Scientist: A single phenylalanine is the only aromatic residue in this helical site on FlgN, a flagellar biosynthesis protein from Marivita. The target reads: MADDDKLTRVLEVMDARVQLFRSNLASELRLKDELRAQQVAITRQEDTLIACLSERSVQQPATFKARELRLQKLVEDQLRLQPVLARAAIQRTHTQDQLSAALRQKLAIELGIERRDRDKARSSVYSAGDQLLFERNKRR

The starting nanobody, numbered sequentially along its chain, reads: QVQLQESGGGLVQAGGSLRLSCAASGSNISDYRVGWYRQAPGKQREFVAISYRRVKLYAGSVKGRFTISRDNAKNTVYLQMNSLEPEDTAVYYCNVKDVGERYWGQGTQVTVSA

Predicted complex (target, then binder):
């Protein structure tokens, strides 16, 4: 009785952990998409400004300077984004590992409960059969 | 696929000069965006210089002291560093970018003593 309650309680805890890790991973995947979109957007702006600056002989000096400053900022923004992307990737891998471990532990507990329940059913059938044989033998 | 090898780093006194080289192999990089970046201990990697076609861009902290250049015949990118200051101490990395790929070298140490 107390051991059965413990296994059921452990399974409930493991189930909650699995759902937590799944929720975390979903959020981390959304962040990945947002960061990727930022990376793409910065790269497109860099390429556009470089193309414009490559034709500088037809640009006014104030326009050229503004584009140069904007490009410098974009180059710096792209560089700052790289460690953010790296940390996010590490966090996703960590969460995936946690989820995998929790799923393995949950399965192990489920299989243990299934084996115990099968053993109890076998013992109950055995005891009932023995009782019926005993009662039949008395009448006779 | 491009391999990059930096060289030319070393120890130098403040006010001195160094010339870094970045030799590329595997592909001709004459049409690639090239650049130099640096990372001091405990700090994030920062932009130093880039060159693409006629465009050259420098970080404010090095403008007027550093010059990026290329020798396309040698498939090599250079960074001439003049009037070096102790705050220029860092590992310097060469970077090249084509349409779909970025390539980094392993870096060369520059140490500027007071």
């Amino acid at each position: 009785m107390a051991d059965d309650d413990k296994l059921t309680r452990v399974l409930e805890v493991m189930d909650a952990r699995v759902q937590l890790f799944r929720s975390n991973l979903a959020s981390e995947l959304r962040l990945k998409d947002e960061l990727r979109a930022q990376q793409v957007a910065i790269t497109r702006q860099e390429d556009t400004l470089i193309a414009c600056l490559s034709e500088r002989s037809v640009q006014q000096p104030a326009t050229f300077k503004a584009r140069e400053l904007r490009l410098q900022k974009l180059v710096e923004d792209q560089l700052r984004l790289q460690p953010v992307l790296a940390r996010a990737a590490i966090q996703r891998t960590h969460t995936q590992d946690q989820l995998s471990a929790a799923l393995r532990q949950k399965l192990a507990i489920e299989l243990g409960i299934e084996r115990r329940d099968r053993d109890k059913a076998r013992s109950s059938v055995y005891s009932a059969g023995d009782q019926l044989l005993f009662e039949r033998n008395k009448r006779r | 696929q491009v391999q990059l090898q930096e060289s030319g780093g070393g120890l130098v006194q403040a006010g001195g000069s160094l010339r870094l080289s970045c030799a590329a192999s595997g592909s001709n990089i004459s049409d690639y965006r090239v650049g130099w970046y640096r990372q001091a201990p405990g700090k994030q990697r920062e932009f130093v210089a880039i060159s693409y076609r006629r465009v050259k861009l420098y970080a404010g902290s090095v403008k007027g002291r550093f010059t990026i250049s290329r020798d396309n015949a040698k498939n090599t990118v250079y960074l001439q560093m003049n009037s070096l200051e102790p705050e220029d101490t860092a590992v310097y990395y060469c970077n090249v970018k084509d349409v779909g790929e970025r390539y980094w070298g392993q870096g060369t140490q520059v140490t500027v003593s007071a």

Colleague: Every structure and outcome here is a computer prediction, not a measurement.

Scientist: Trial 1 is Arg33→Ile + Val55→Met + Tyr58→Leu. The binder's Arg33 forms a salt bridge with target Glu46, Val55 rests on target Leu53 and Ser54, and Tyr58 grazes target Gln72.

Colleague: That is predicted to be deleterious, and the model cannot place the variant reliably. Losing the salt bridge may contribute.

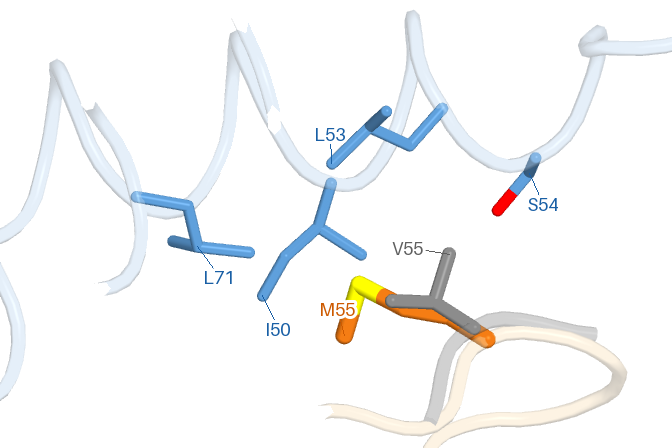
Val55→Met overlaid on the earlier pose, with the old side chain gray, the new one orange, and target Ile50, Leu53, Ser54 and Leu71 blue. The close-ups each come from a single predicted structure, whose polar contacts are dashed; some don't hold up in repeat predictions, and the text doesn't count them.

Scientist: What about Arg33→Thr + Leu57→Gln + Arg102→Leu? Besides Arg33's bridge, Leu57 lies against target Glu68, Leu71 and Gln72, while Arg102 skims target Thr43, Glu46 and Gln78.

Colleague: It is expected to hurt. The pose is uncertain, and no single substitution can be blamed.

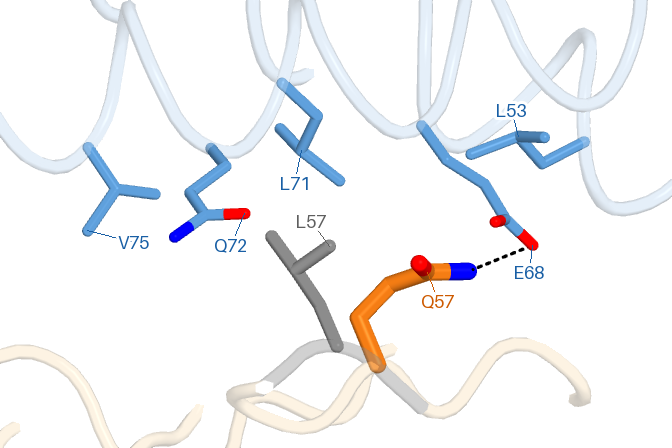
Leu57→Gln beside target Glu68, Leu71 and Gln72.

Scientist: Trial 3 is Arg33→Lys + Val55→Ile + Leu57→Phe, at positions facing target Glu46, Leu53 and Leu71, respectively.

Colleague: By the model, it is less likely to bind, and no dependable pose emerges. Charge and hydrophobicity are preserved, so shape and reach may matter too.

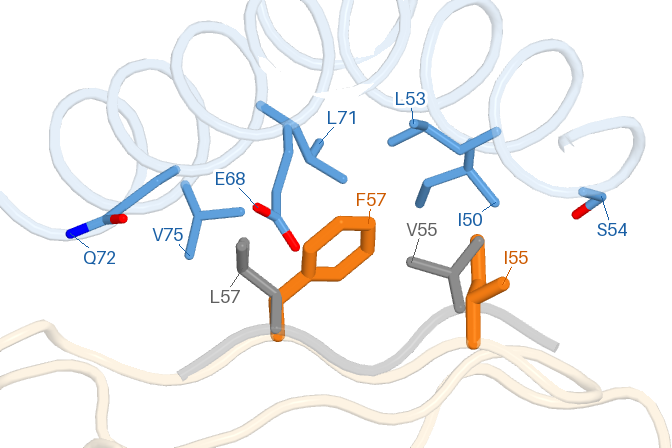
Leu57→Phe + Val55→Ile overlaid on the earlier pose, near target Leu53, Ser54 and Leu71.

Scientist: And Tyr52→Leu + Arg54→Trp + Leu57→Val? In CDR2, Tyr52 contacts target Ile50, Arg54 hydrogen-bonds to the backbone of target Ser54, and Leu57 meets target Leu71.

Colleague: The set is predicted to be deleterious. Its placement is unclear, though the two smaller side chains might leave gaps.

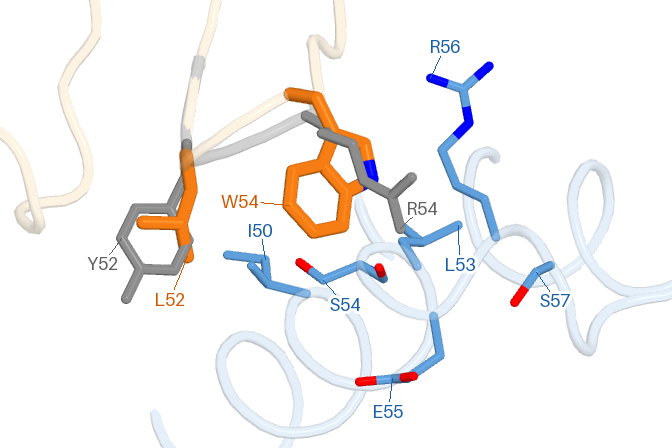
Arg54→Trp + Tyr52→Leu near target Ile50 and Ser54.

Scientist: Trial 5 is Arg53→His + Arg54→Ser + Val55→Leu. All three original residues touch target Ser54.

Colleague: This is expected to hurt, again without a trustworthy pose. Serine may be too short for arginine's hydrogen bond.

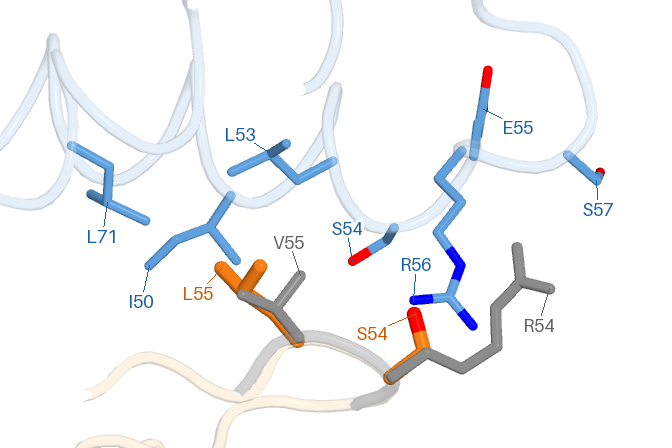
Val55→Leu + Arg54→Ser overlaid on the earlier pose, near target Leu53 and Ser54.

Scientist: How does Val55→Pro + Tyr58→Asp fare? The valine sits on target Leu53 and Ser54, and the tyrosine only brushes target Gln72.

Colleague: The model makes binding less likely and leaves the docking unresolved. Proline restricts the backbone and could distort CDR2.

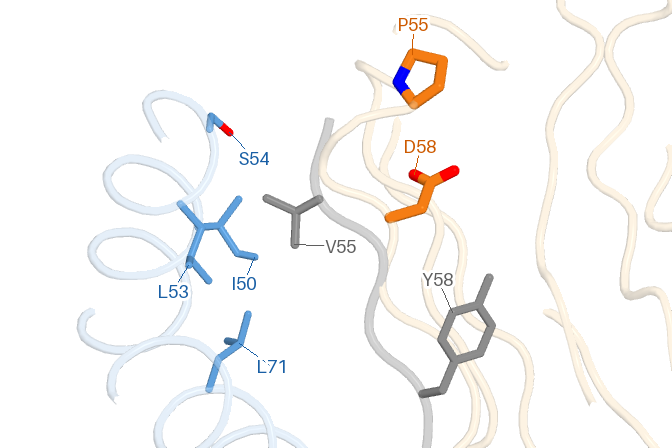
Val55→Pro + Tyr58→Asp overlaid on the earlier pose, with target Leu53 and Ser54.

Scientist: Trial 7 is Leu57→Asn alone, replacing the side chain against target Glu68, Leu71 and Gln72.

Colleague: It is predicted to be deleterious, with no reliable pose. Asparagine is similar in size but polar, which suggests this spot favors nonpolar packing. The starting design remains the baseline.

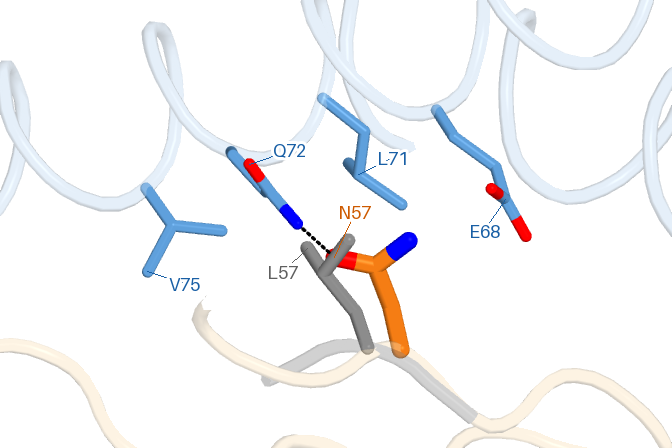
Leu57→Asn beside target Glu68, Leu71, Gln72 and Val75.

Scientist: Next is Val55→Tyr + Lys97→Arg + Gly100→Ala. Val55 touches target Leu53 and Ser54. In CDR3, Lys97 pairs with target Asp47, and Gly100 has no lasting contact.

Colleague: These are predicted to be beneficial, and all three enter the baseline. Tyr55 spans target Ile50, Leu53, Glu68 and Leu71, hydrogen-bonding to Glu68. Arg97 bridges target Glu46 and Asp47 and leans on Thr43, while Ala100 makes no steady contact. A ring across the hydrophobic patch and a broad guanidinium at the acidic pair are plausible reasons, but neither is isolated.

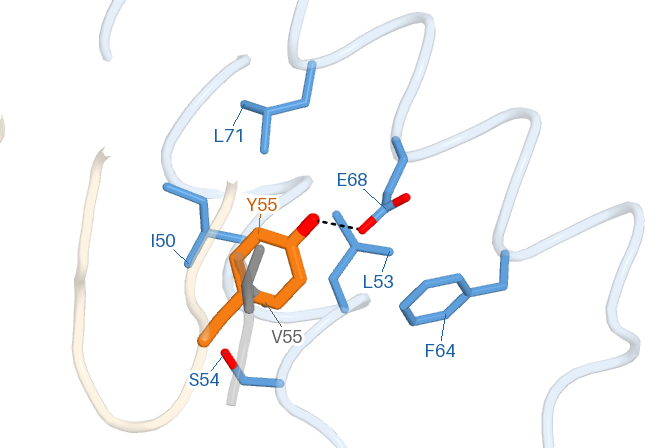
Val55→Tyr among target Ile50, Leu53, Phe64, Glu68 and Leu71.

Scientist: Trial 9 is Arg33→Glu + Arg97→Asn. Both arginines pair with target Glu46, and Arg97 also with Asp47.

Colleague: By the model, it is far less likely to bind, and its position is uncertain. Removing both positive charges and adding a negative one probably makes the acidic pair repel the binder.

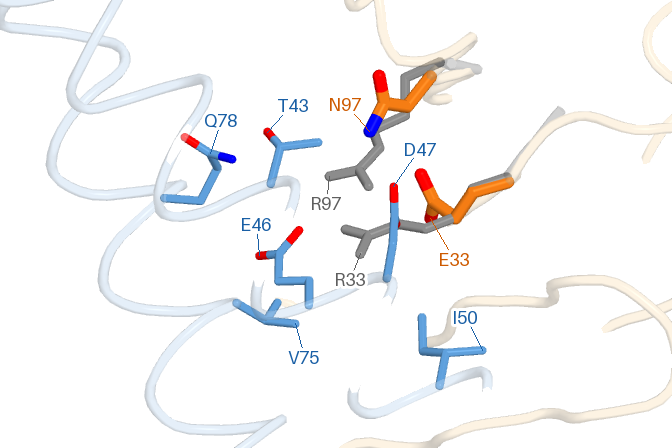
Arg97→Asn + Arg33→Glu overlaid on the earlier pose, near target Glu46 and Asp47.

Scientist: What of Leu57→Arg + Arg97→Gly? Leu57 covers target Leu71 and its neighbors, and Arg97 holds the acidic pair.

Colleague: That is expected to hurt badly. No credible pose results, but glycine cannot form those bridges, and arginine may suit target Leu71 poorly.

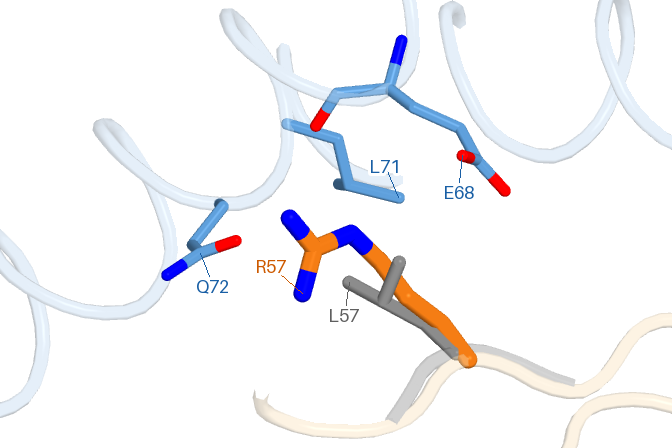
Leu57→Arg overlaid on the earlier pose, near target Glu68, Leu71 and Gln72.

Scientist: Trial 11 is Arg102→Gln. In the baseline, this CDR3 arginine contacts target Gln39 and Gln78 and hydrogen-bonds to Thr43.

Colleague: It is predicted to be neutral and isn't kept. Gln102 merely grazes target Gln82, so the arginine's charge and contacts seem dispensable.

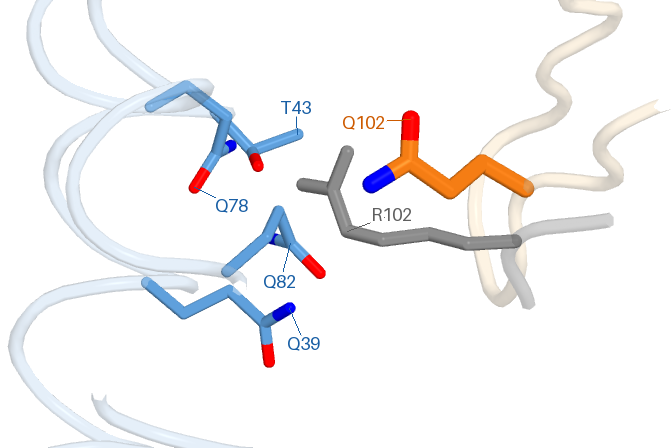
Arg102→Gln with target Gln39, Thr43, Gln78 and Gln82.

Scientist: And Arg102→Tyr, replacing that same arginine beside target Gln39, Thr43 and Gln78?

Colleague: That is expected to help, and it joins the baseline. Tyr102 lies against target Gln39 and Gln78 and hydrogen-bonds to Gln78, while the binder's Glu101 gains a salt bridge to target Arg36. A rigid ring may fit these glutamines better and settle the loop.

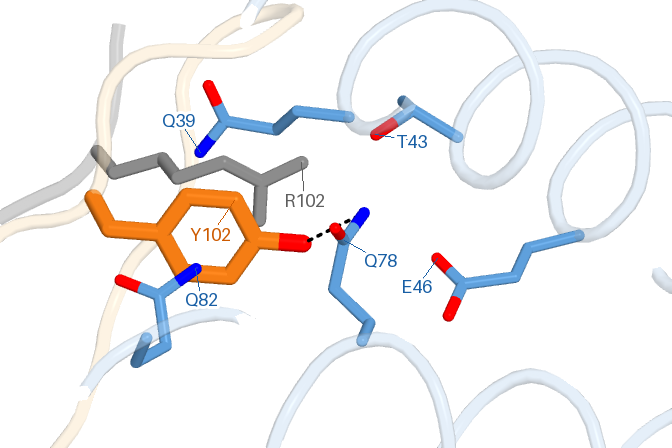
Arg102→Tyr with target Gln39, Thr43 and Gln78.

Scientist: Trial 13 is Tyr55→Lys + Leu57→Phe + Glu101→Lys. Tyr55 covers the patch around target Ile50, Leu57 meets target Leu71, and Glu101 pairs with target Arg36.

Colleague: The combination is predicted to be strongly deleterious. The binder shifts, with Lys55 resting on target Ser54 and Phe57 moving onto target Ile50, Leu53 and Leu71. Lys101 loses the Arg36 bridge, and Arg33 trades target Glu46 for Asp47. Altered packing and charge reversal could both contribute.

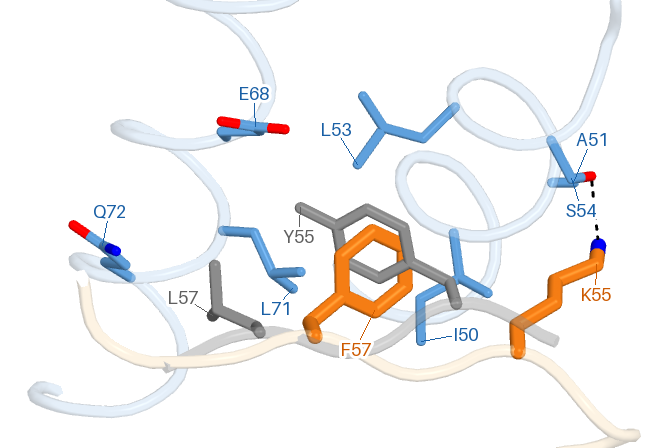
Tyr55→Lys + Leu57→Phe near target Ile50, Leu53, Ser54 and Leu71.

Scientist: Then Val99→Gly + Glu101→Asp? Val99 hardly reaches target Thr43, and Glu101 bridges to target Arg36.

Colleague: The model expects little change, so the baseline stays. Asp101 keeps the bridge, and the binder's Ala100 settles on target Val40 and Thr43. Either acid appears to serve.

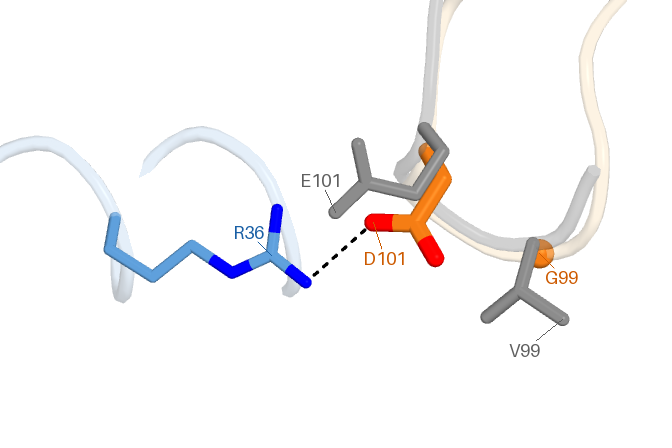
Glu101→Asp + Val99→Gly with target Arg36.

Scientist: Trial 15 is Tyr55→Trp + Leu57→Phe + Ala100→Ser. Tyr55 and Leu57 share target Glu68 and Leu71, and Ala100 lightly touches target Gln39 and Val40.

Colleague: Binding becomes much less likely, by the model. The pose moves, and Trp55 turns toward target Ala51, Ser54 and Glu55, hydrogen-bonding to Glu55. Phe57 takes up target Leu53, while the binder's Tyr52 leaves target Ile50. Two larger side chains may crowd the patch. Phe57 also appears in the other shifted pose, though it is never tried alone.

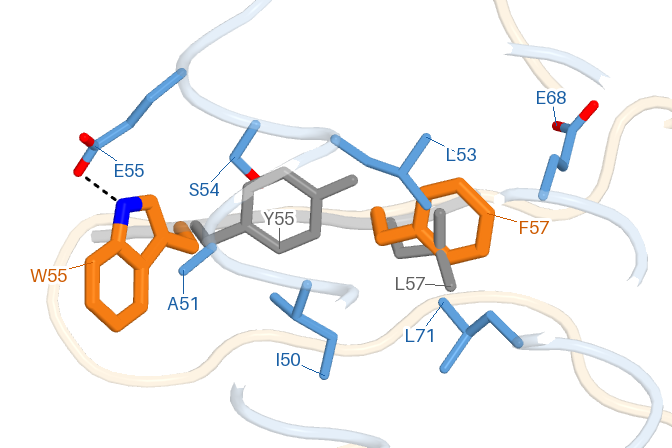
Tyr55→Trp + Leu57→Phe, with the old binder overlaid on the new pose, near target Ile50, Glu55 and Leu71.

Scientist: What about Ile50→Met + Tyr52→Phe + Tyr55→Met? The binder's Ile50 skims target Val75, both tyrosines touch the target's Ile50, and Tyr55 hydrogen-bonds to target Glu68.

Colleague: It is predicted to be neutral and isn't carried forward. Met50 packs against target Val75, Phe52 keeps target Ile50, and Met55 covers target Ile50 and Leu71. The binder's Arg33 takes over target Asp47 from Arg97. Neither hydroxyl seems essential here, although new contacts may offset losses.

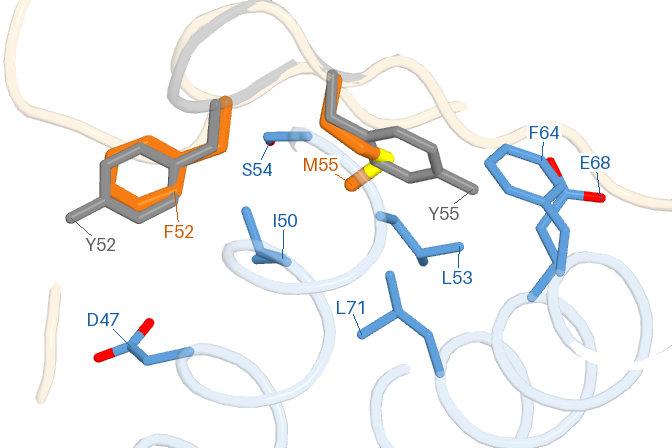
Tyr55→Met + Tyr52→Phe near target Ile50, Glu68 and Leu71.

Scientist: Trial 17 is Asp98→Val + Glu101→Asp. Asp98 has no stable target contact, and Glu101 pairs with target Arg36.

Colleague: The pair is predicted to be beneficial, and both are kept. Val98 makes no steady contact either, and Asp101 retains the bridge. The binder's Ala100 gains target Gln39 and Val40, and its Lys63 pairs with target Glu68, though Tyr102 loses its hydrogen bond. Asp101 was in a neutral pair earlier, so Val98 may matter, perhaps by reshaping the loop or removing negative charge near the target's acids. The contacts don't settle it.

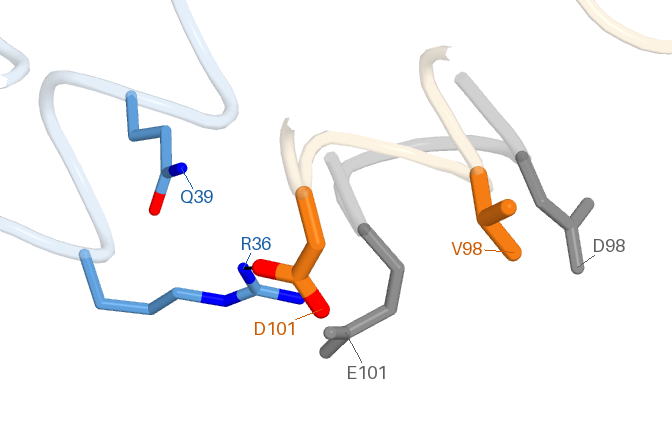
Glu101→Asp + Asp98→Val with target Arg36 and Gln39.

Scientist: Which design is best overall?

Colleague: This one, carrying Val55→Tyr + Lys97→Arg + Asp98→Val + Gly100→Ala + Glu101→Asp + Arg102→Tyr. Its modelled interface is confident, and it is predicted to be far more likely to bind than the start: QVQLQESGGGLVQAGGSLRLSCAASGSNISDYRVGWYRQAPGKQREFVAISYRRYKLYAGSVKGRFTISRDNAKNTVYLQMNSLEPEDTAVYYCNVRVVADYYWGQGTQVTVSA

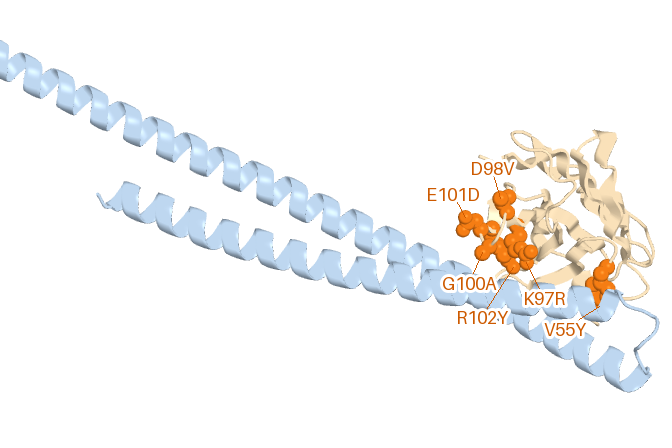
The final complex, with the target pale blue, the binder pale orange, and side chains that differ from the start as orange spheres.

Scientist: So what does this target want from a binder?

Colleague: The predictions favor matched charges: arginines at binder positions 33 and 97 facing target Glu46 and Asp47, and an acid at 101 facing target Arg36. Over target Ile50, Leu53 and Leu71, they favor an aromatic at 52, tyrosine or possibly methionine at 55, and leucine at 57. Tyrosine at 102 suits target Gln78, and alanine at 100 fits against target Gln39 and Val40. The unchanged framework residues Tyr37, Phe47 and Trp104 cover target Val75 and Leu79.

They argue against stripping positive charge from the acidic pair's partners, making position 57 polar, or enlarging 55 and 57 together. Most of that comes from combined substitutions, and only positions 57 and 102 are tested singly.